# Mutations in a minibinder against an iron-sulfur cluster biosynthesis protein

The target is an iron-sulfur cluster biosynthesis family protein from Bacillaceae.

Target sequence: MELKVTSEAKTKLQSLNPENKRYLRLFYDTEGCGCGVNGVPTLRWTEKRTDWDQEVESDEFEVIVHKQQAVFFNKQLRLAVSNGSLRLSSPNEILNPVIPGSEVMKGDSI

Starting minibinder: SQQDRDFDQWLRTLRRRYRRLVREEGMSPAEVRRQKRFYRRRYGPYGESYGEKLERMFEEVLQ

Predicted starting complex, target first:
Amino acid sequence: MELKVTSEAKTKLQSLNPENKRYLRLFYDTEGCGCGVNGVPTLRWTEKRTDWDQEVESDEFEVIVHKQQAVFFNKQLRLAVSNGSLRLSSPNEILNPVIPGSEVMKGDSI
Amino acid sequence: SQQDRDFDQWLRTLRRRYRRLVREEGMSPAEVRRQKRFYRRRYGPYGESYGEKLERMFEEVLQ
């Protein structure tokens, strides 16, 4: 699994990390869904990782994803900026057209 | 805008997924309404049109 990050997305993500947290987490948000298979792919700055996390290859950041959530992400991922918001995609589809900065800054909380 | 076009493309993919879940995997109307609220909550703040488009899409799935 690999995450490519555009120059604009790198700058945006750095601005969302004032506490200088170590890891960028690919996060599959299922809160309030009622089922474990439908959710929203998003991002979280996180301080710590566990043995339940796996690495995602990226030139720009230390990227992780929970092993149980990895199935919800494609092998090739791209982060870009569109109209000031983060956009997550793969070559074949848009995973999330609008990721708010507030979502990225939630950290390890829900 | 490009963001609006991306949202519309994503929404078409989402509609196709939920129609399949209802027709082929038996997702109930109650669960579809829960999914509507789940997405409305997350995308409503980006303007009325995104939230309205999601609500309309889920209402179409319920038909």
């Amino acid at each position: 699994m690999e995450l490519k990050v555009t120059s604009e997305a790198k700058t945006k993500l750095q601005s969302l990390n004032p506490e200088n947290k170590r890891y960028l987490r690919l996060f599959y948000d299922t809160e309030g869904c009622g089922c474990g298979v439908n959710g929203v792919p998003t991002l979280r700055w996180t301080e710590k990782r566990t043995d339940w996390d796996q690495e995602v290859e990226s030139d720009e950041f230390e990227v992780i994803v929970h092993k149980q959530q990895a199935v919800f992400f494609n092998k090739q991922l791209r982060l870009a900026v569109s109209n000031g918001s983060l956009r997550l995609s793969s070559p074949n589809e848009i995973l999330n057209p609008v990721i708010p900065g507030s979502e990225v800054m939630k950290g390890d909380s829900i | 805008s490009q963001q609006d076009r991306d949202f519309d493309q994503w929404l078409r993919t989402l509609r196709r997924r939920y129609r399949r879940l209802v027709r082929e995997e038996g997702m109930s109307p109650a669960e579809v309404r829960r999914q509507k609220r789940f997405y409305r909550r997350r995308y409503g703040p980006y303007g009325e049109s995104y939230g309205e488009k999601l609500e309309r899409m889920f209402e179409e799935v319920l038909q």

All structures and outcomes below were predicted by computer, and none was measured in an assay.

## Trial 1

D6->M and F38->D were made together in the binder. D6, in helix 1, had formed a salt bridge with target R87 and rested against I94, while F38, in helix 2, lay across target T30, E31, C33, G39 and V40. The calculation strongly disfavored the pair, and the starting design was kept. No reliable pose emerged, but losing a salt bridge and placing a carboxylate near target E31 could each have been costly.

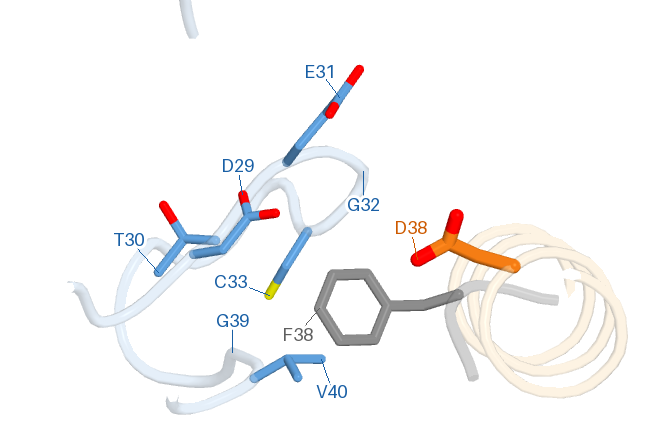
F38->D near target D29, T30, E31 and V40, with the old side chain gray, the new one orange and target residues blue. Dashes in these pictures mark polar contacts in a single prediction; some don't hold up in repeat predictions, and the text doesn't count them.

## Trial 2

Binder helix 2 received E31->D and Y39->W. Its E31 had only grazed target C33 and C35, and Y39 had packed against target V40. This variant was strongly disfavored and was dropped. The model could not place it with confidence, so crowding by the larger indole is only a conjecture.

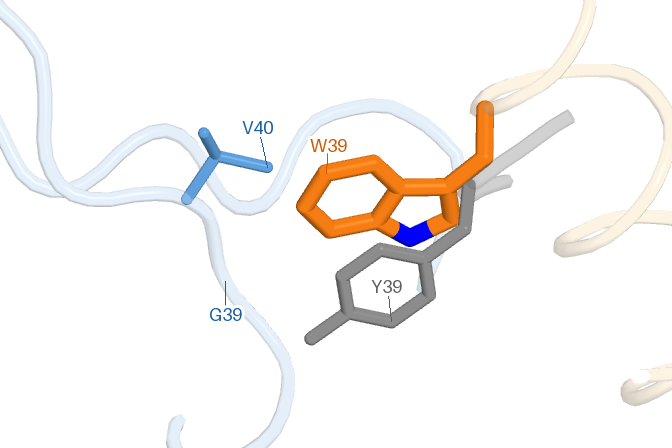
Y39->W beside target G39 and V40.

## Trial 3

R34->Y replaced a binder helix 2 arginine that skimmed the target loop at G32, C33 and G34. The calculation favored it, and it became the running best. The tyrosine packed on target C33, and binder Y18 gained contact with target N38. A flat ring probably offered these small, uncharged residues a better surface than a flexible cation did.

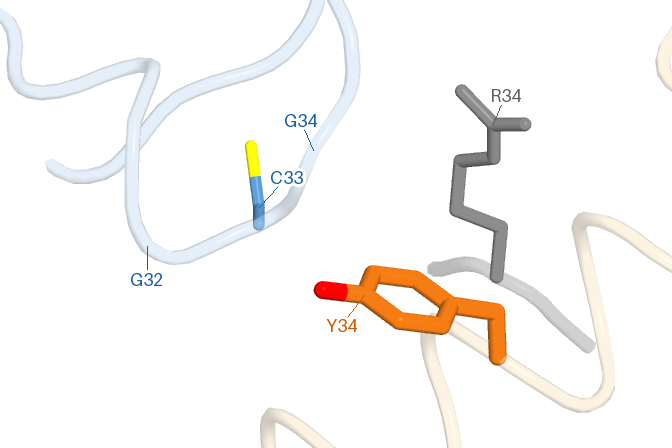
R34->Y at target G32, C33 and G34.

## Trial 4

R42->Y was combined with G47->R. Binder R42 had hydrogen-bonded to the backbone of target V98, touched P100 and paired with E103, whereas the loop residue G47 had no consistent partner. The combination was favored, and both mutations were carried forward. Y42 packed against target V40, T42, P100 and E103 and hydrogen-bonded to T42, while R47 just reached target N83. The ring's broad contact may have outweighed the lost salt bridge, though this trial did not separate the mutations.

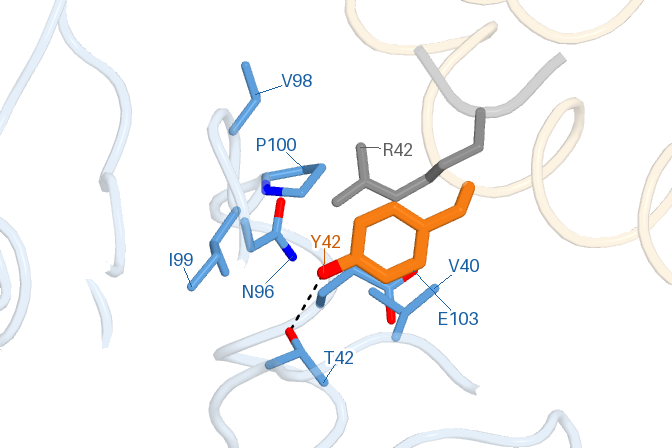
R42->Y among target V40, T42, V98, P100 and E103.

## Trial 5

Y39->R and Y42->H replaced two binder tyrosines, both lying on target V40, with Y42 also contacting target T42, P100 and E103. Strongly disfavored by the calculation, the pair was discarded. R39 hydrogen-bonded to the backbone of target N38 and G39 but no longer packed on V40, and H42 retained only V40 and E103. The new polar contacts apparently could not replace the lost aromatic packing.

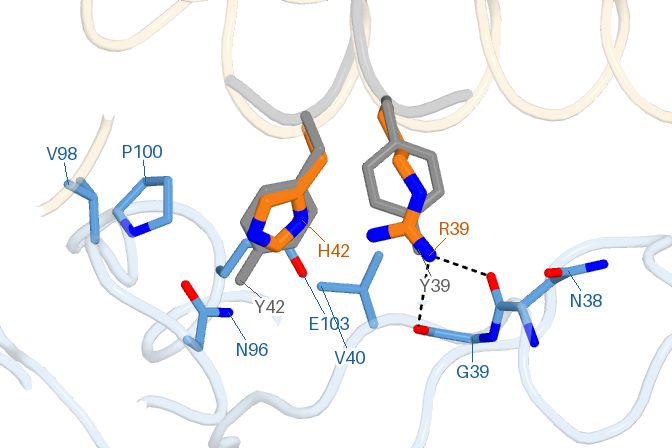
Y42->H and Y39->R around target N38, G39, V40 and P100.

## Trial 6

The binder mutations were L21->K, in helix 1, and F38->H. L21 had packed on target V37, and F38 on target D29, T30, E31 and V40. The calculation favored this variant, which took over as the running best. K21 packed against and hydrogen-bonded to target N38, and H38 kept the contacts from D29 to E31. Binder Q35 also gained contact with target N38, and Y42 a hydrogen bond to target N96. Polar side chains plausibly suited these polar loops, although neither mutation could be credited alone.

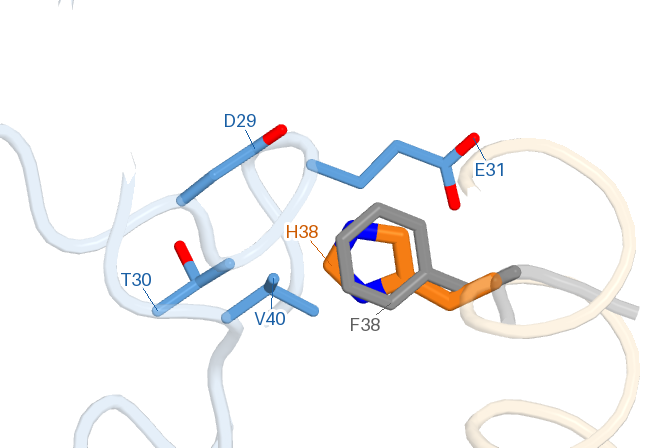
F38->H against target D29, T30, E31 and V40.

## Trial 7

Y18->F removed the hydroxyl from a binder helix 1 residue that now only brushed target N38. The calculation was essentially indifferent, so Y18 stayed. F18 packed on N38, while binder Q35 lost its contact there. The hydroxyl seemed to contribute little.

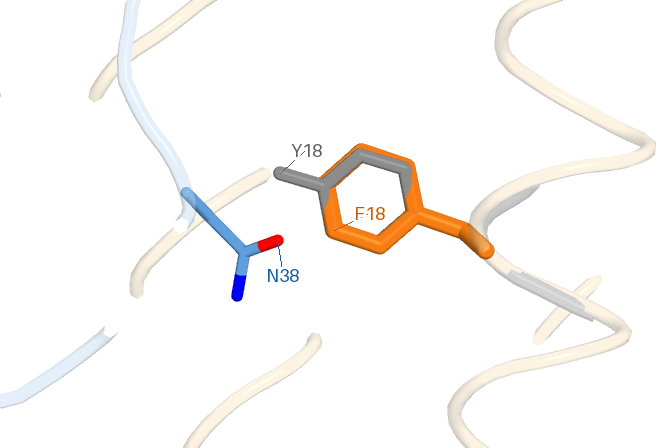
Y18->F next to target N38.

## Trial 8

Q35->E and Y43->R both lay in binder helix 2. Q35 had rested on target N38, and Y43 had hydrogen-bonded to target N96 and packed on V98. The variant was strongly disfavored, leaving the running best unchanged. Without a trustworthy pose the cause was uncertain, but both mutations put a charge where a neutral residue had met neutral partners.

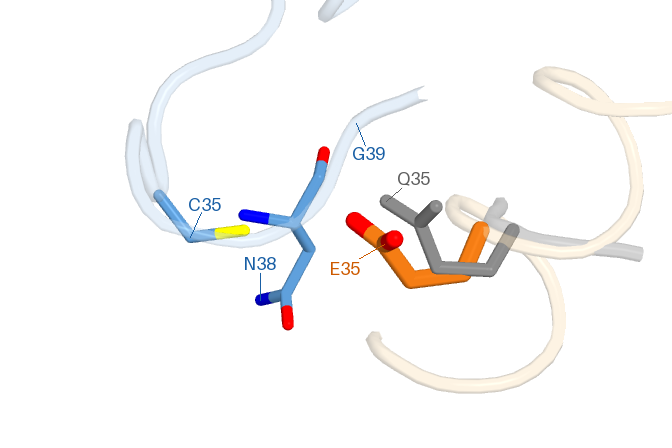
Q35->E, overlaid on the earlier design's pose, near target C35, N38 and G39.

## Trial 9

D6->N and Q9->S altered binder helix 1, where D6 paired with target R87 and packed on I94, and Q9 lightly touched I94. The calculation disfavored them, and neither was retained. N6 only grazed target S82 and R87, S9 had no stable contact, and binder Q3 and W10 lost their hydrogen bonds to the target backbone. Removing the charge that held R87 probably loosened the helix.

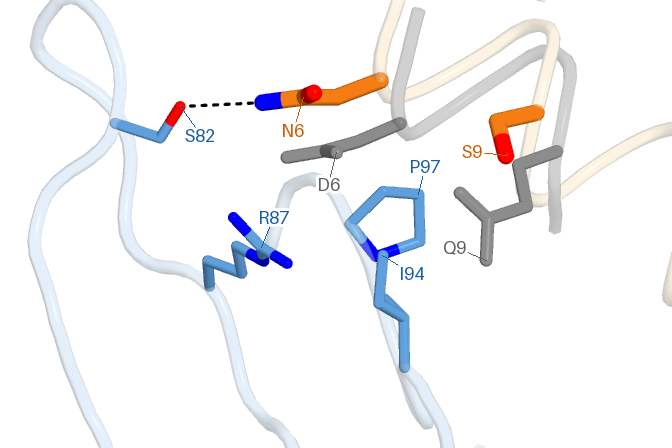
D6->N and Q9->S near target S82, R87 and I94.

## Trial 10

M27->Q changed a binder loop residue in marginal contact with target N38. It was strongly disfavored and was set aside. Q27 touched N38 just as lightly, yet the pose shifted, separating binder H38 from target T30 and binder Y46 from target S85. The local contacts did not explain so large an effect; methionine may have supported the binder's own fold.

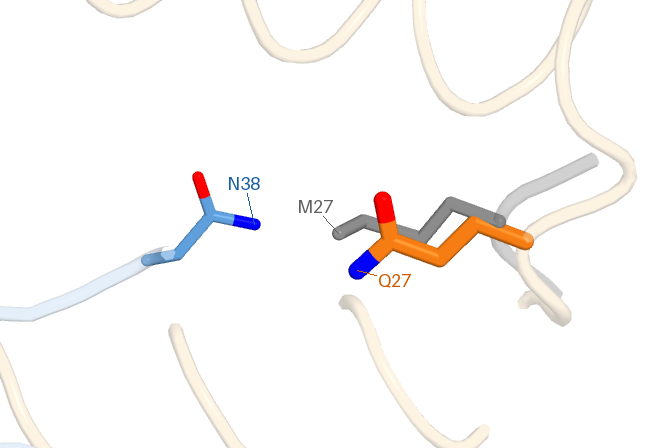
M27->Q beside target N38.

## Trial 11

D6->Q was paired with R47->N. Binder D6 had engaged target R87 and I94, while R47 lay at the edge of target N83. The calculation disfavored the result, and the running best stood. Q6 hydrogen-bonded to target S82, and N47 found no lasting partner. As in trial 9, an amide seemed a poor substitute for the carboxylate, although the second mutation may have contributed.

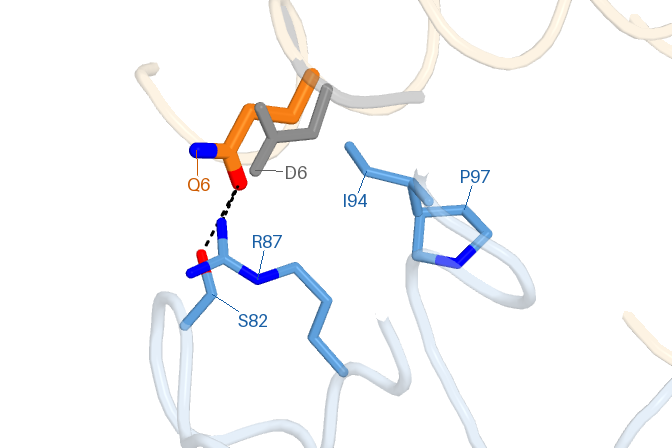
D6->Q among target S82, R87 and I94.

## Trial 12

Y42->R alone restored the binder's original arginine. The tyrosine had packed on target V40, T42, P100 and E103 and hydrogen-bonded to T42 and N96. The reversion was disfavored, so tyrosine remained. R42 formed salt bridges with target D29 and E103 but lost both hydrogen bonds and the P100 contact, and binder H38 left target D29 and T30. Despite its acidic neighbors, this site appeared to reward a well-fitted ring more than charge pairing.

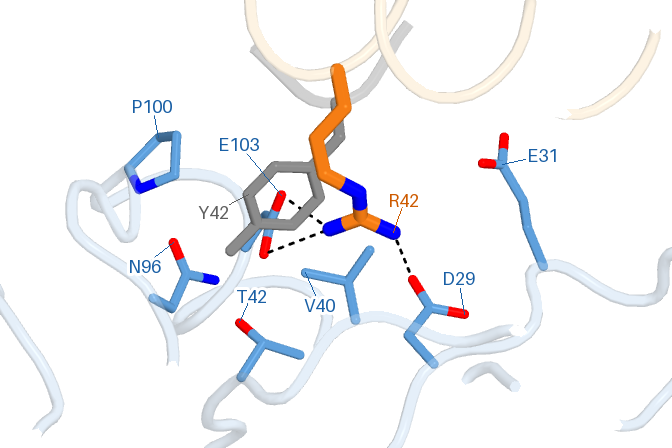
Y42->R with target D29, V40, T42, N96, P100 and E103.

## Trial 13

W10->F accompanied Y42->V. Binder W10, in helix 1, had packed on target I94 and P97 and hydrogen-bonded to the L95 backbone, while Y42 spanned target V40, T42, N96, P100 and E103. The calculation strongly disfavored the pair, which went no further. F10 packed on L95 and P97 but had no ring NH to donate, and V42 scarcely reached V40 and P100. Shrinking both aromatic residues probably weakened two anchors at once.

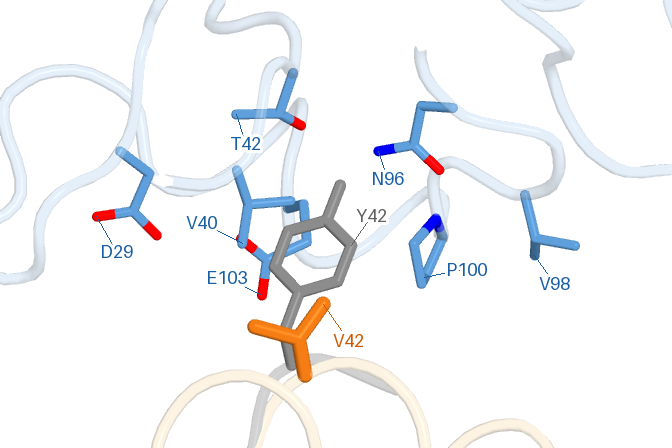
Y42->V facing target V40, T42, N96 and P100.

## Trial 14

Q35->E and Y42->R were combined, replacing the binder glutamine on target N38 and the tyrosine between target V40 and P100. This variant was strongly disfavored and was not kept. R42 again paired with target D29 and E103, while E35 made only glancing contact with target G32, C33 and N38. Since Y42->R alone had cost less, the glutamate probably added its own penalty, consistent with trial 8.

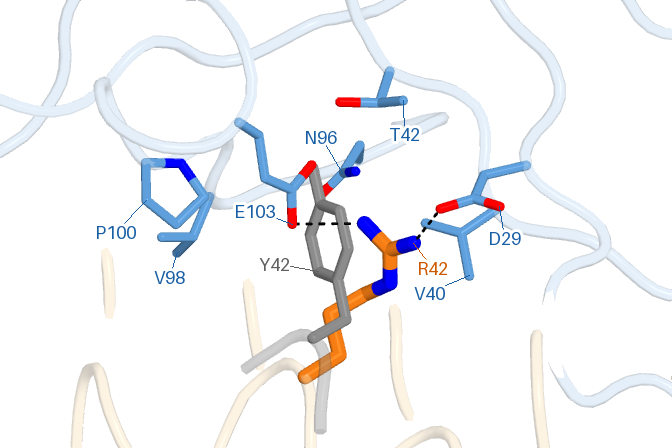
Y42->R near target D29, V40, P100 and E103.

## Trial 15

D6->G and F7->K changed adjacent residues of binder helix 1, which had contacted target R87 and I94, and target P97, respectively. The calculation strongly disfavored them, and both were dropped. G6 and K7 hardly touched the target, and binder Q3 lost its hold on target S82, N83 and V98. Binder D4 took up a salt bridge with R87, but this apparently could not offset the lost packing, and glycine may also have destabilized the helix.

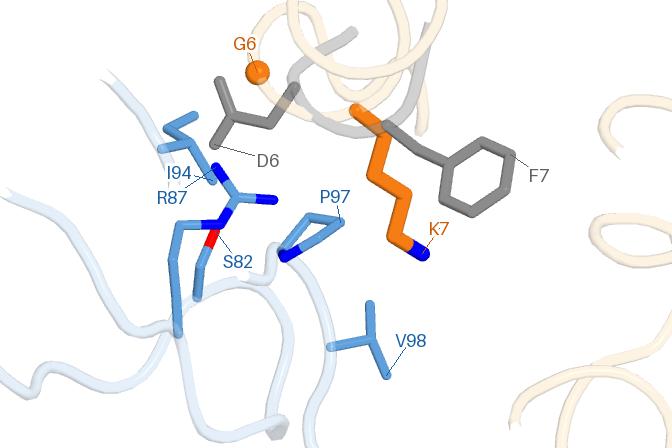
D6->G and F7->K near target R87, I94 and P97.

## Trial 16

H38->F and Y42->R returned two binder positions to their starting residues. H38 had lain along target D29, T30 and E31, and Y42 against target V40, T42, P100 and E103. The double reversion was disfavored and was discarded. F38 added contacts with target G39 and V40, while R42 paired with target D29 and E31 but approached the positive K106. The outcome resembled that of Y42->R alone, suggesting that position 38 accepted either ring.

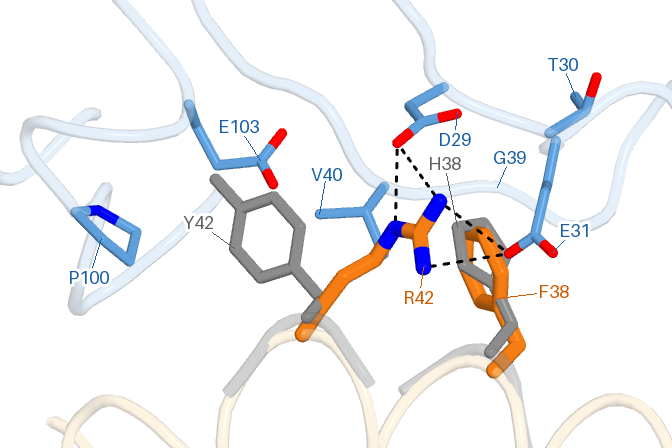
Y42->R and H38->F near target D29, T30, E31 and V40.

## Trial 17

F7->V and Y18->R replaced two aromatic residues of binder helix 1, one packed on target P97 and the other just touching target N38. The calculation strongly disfavored this variant, and the running best was retained. No dependable pose was obtained. Loss of the ring on P97, shared with trial 15, was a plausible cause but was never isolated.

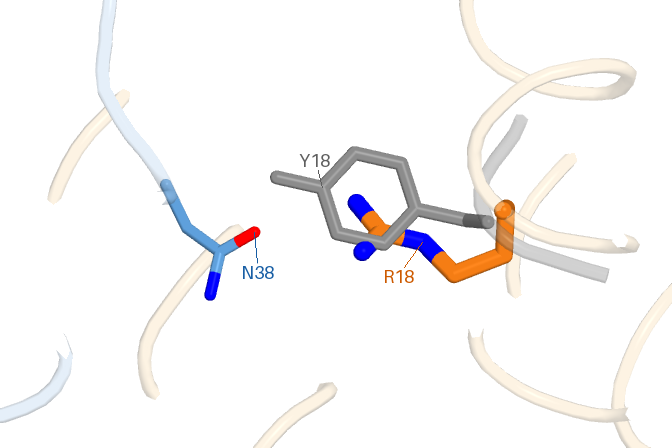
Y18->R, overlaid on the earlier design's pose, beside target N38.

## Trial 18

Y42->M was made with Y50->F. Binder Y42 had combined packing with hydrogen bonds to target T42 and N96, while Y50, in helix 3, had grazed target V98. The pair was disfavored and was not adopted. M42 packed on target D29, V40 and E103, and F50 settled against V98. The missing hydroxyl and P100 contact at position 42 offered the likeliest explanation.

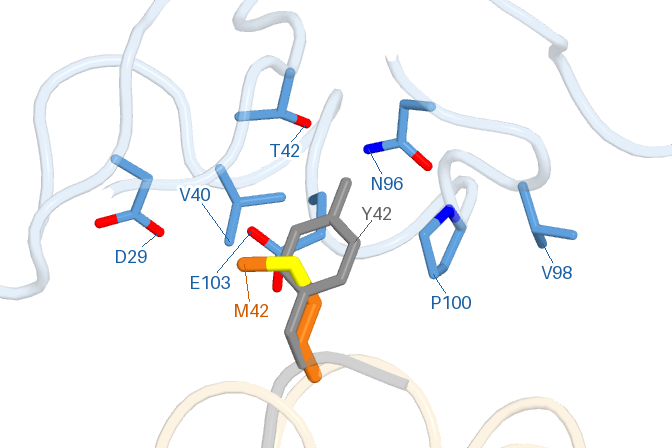
Y42->M among target D29, V40, T42, N96 and E103.

## Trial 19

Q9->Y and Y46->E were introduced together. Binder Q9 had brushed target I94, and Y46, in helix 2, had hydrogen-bonded to target S85 and packed on S85, V98 and P100. The calculation showed no clear preference, and the running best was left in place. Y9 remained peripheral, E46 kept only P100, and binder Y43 gained packing on target N96. The contacts of Y46 thus seemed dispensable, unless the other changes compensated.

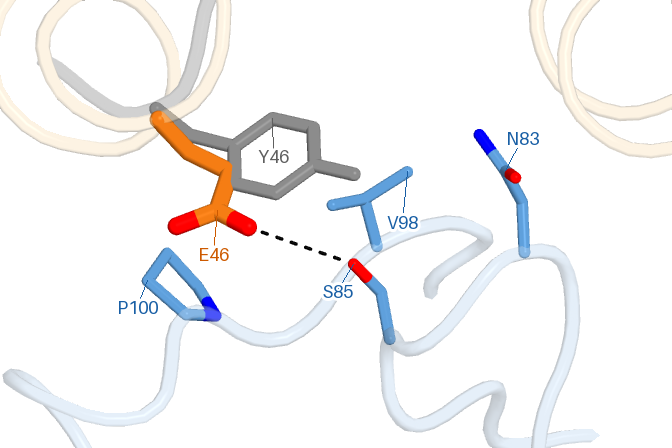
Y46->E near target S85, V98 and P100.

## The final design and what the predictions favor

The best design came from trial 6. It carried L21->K, R34->Y, F38->H, R42->Y and G47->R, had a confidently predicted interface, and was strongly favored over the start.

Final minibinder: SQQDRDFDQWLRTLRRRYRRKVREEGMSPAEVRYQKRHYRRYYGPYRESYGEKLERMFEEVLQ

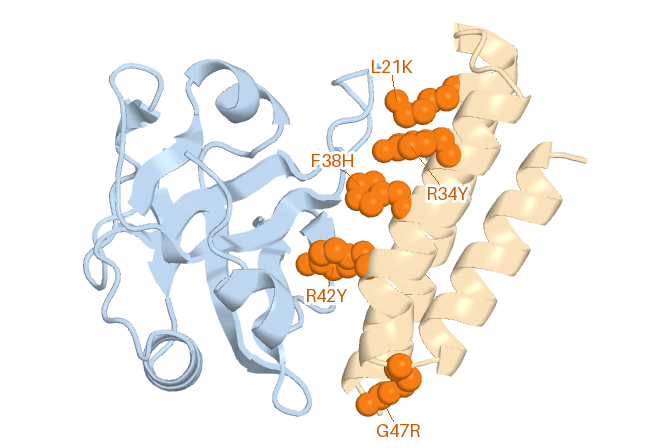
The whole final complex, with the target pale blue, the binder pale orange and side chains that differ from the start as orange spheres.

The predictions favored aromatic residues along binder helix 2, ideally able to hydrogen-bond. Single mutations supported tyrosine over arginine at position 34, against target C33, and at position 42, among target V40, T42, N96 and P100. Paired mutations suggested keeping binder Y39 on target V40, Y43 on target N96 and V98, and a ring at position 38 beside target D29 to E31. Binder R41 paired with target E31 but was never varied.

In helix 1, the favored arrangement had a carboxylate at position 6 for target R87, F7 and W10 on the target stretch from I94 to P97, and K21 alongside target N38, all on the evidence of paired mutations. Binder positions 9 and 46, and the hydroxyl of Y18, appeared more forgiving.

The predictions argued against acidic residues at binder positions 35 and 38, against shrinking the aromatic anchors, and against trading them for arginine even where salt bridges could form. They also favored keeping binder M27, although it made almost no contact with the target.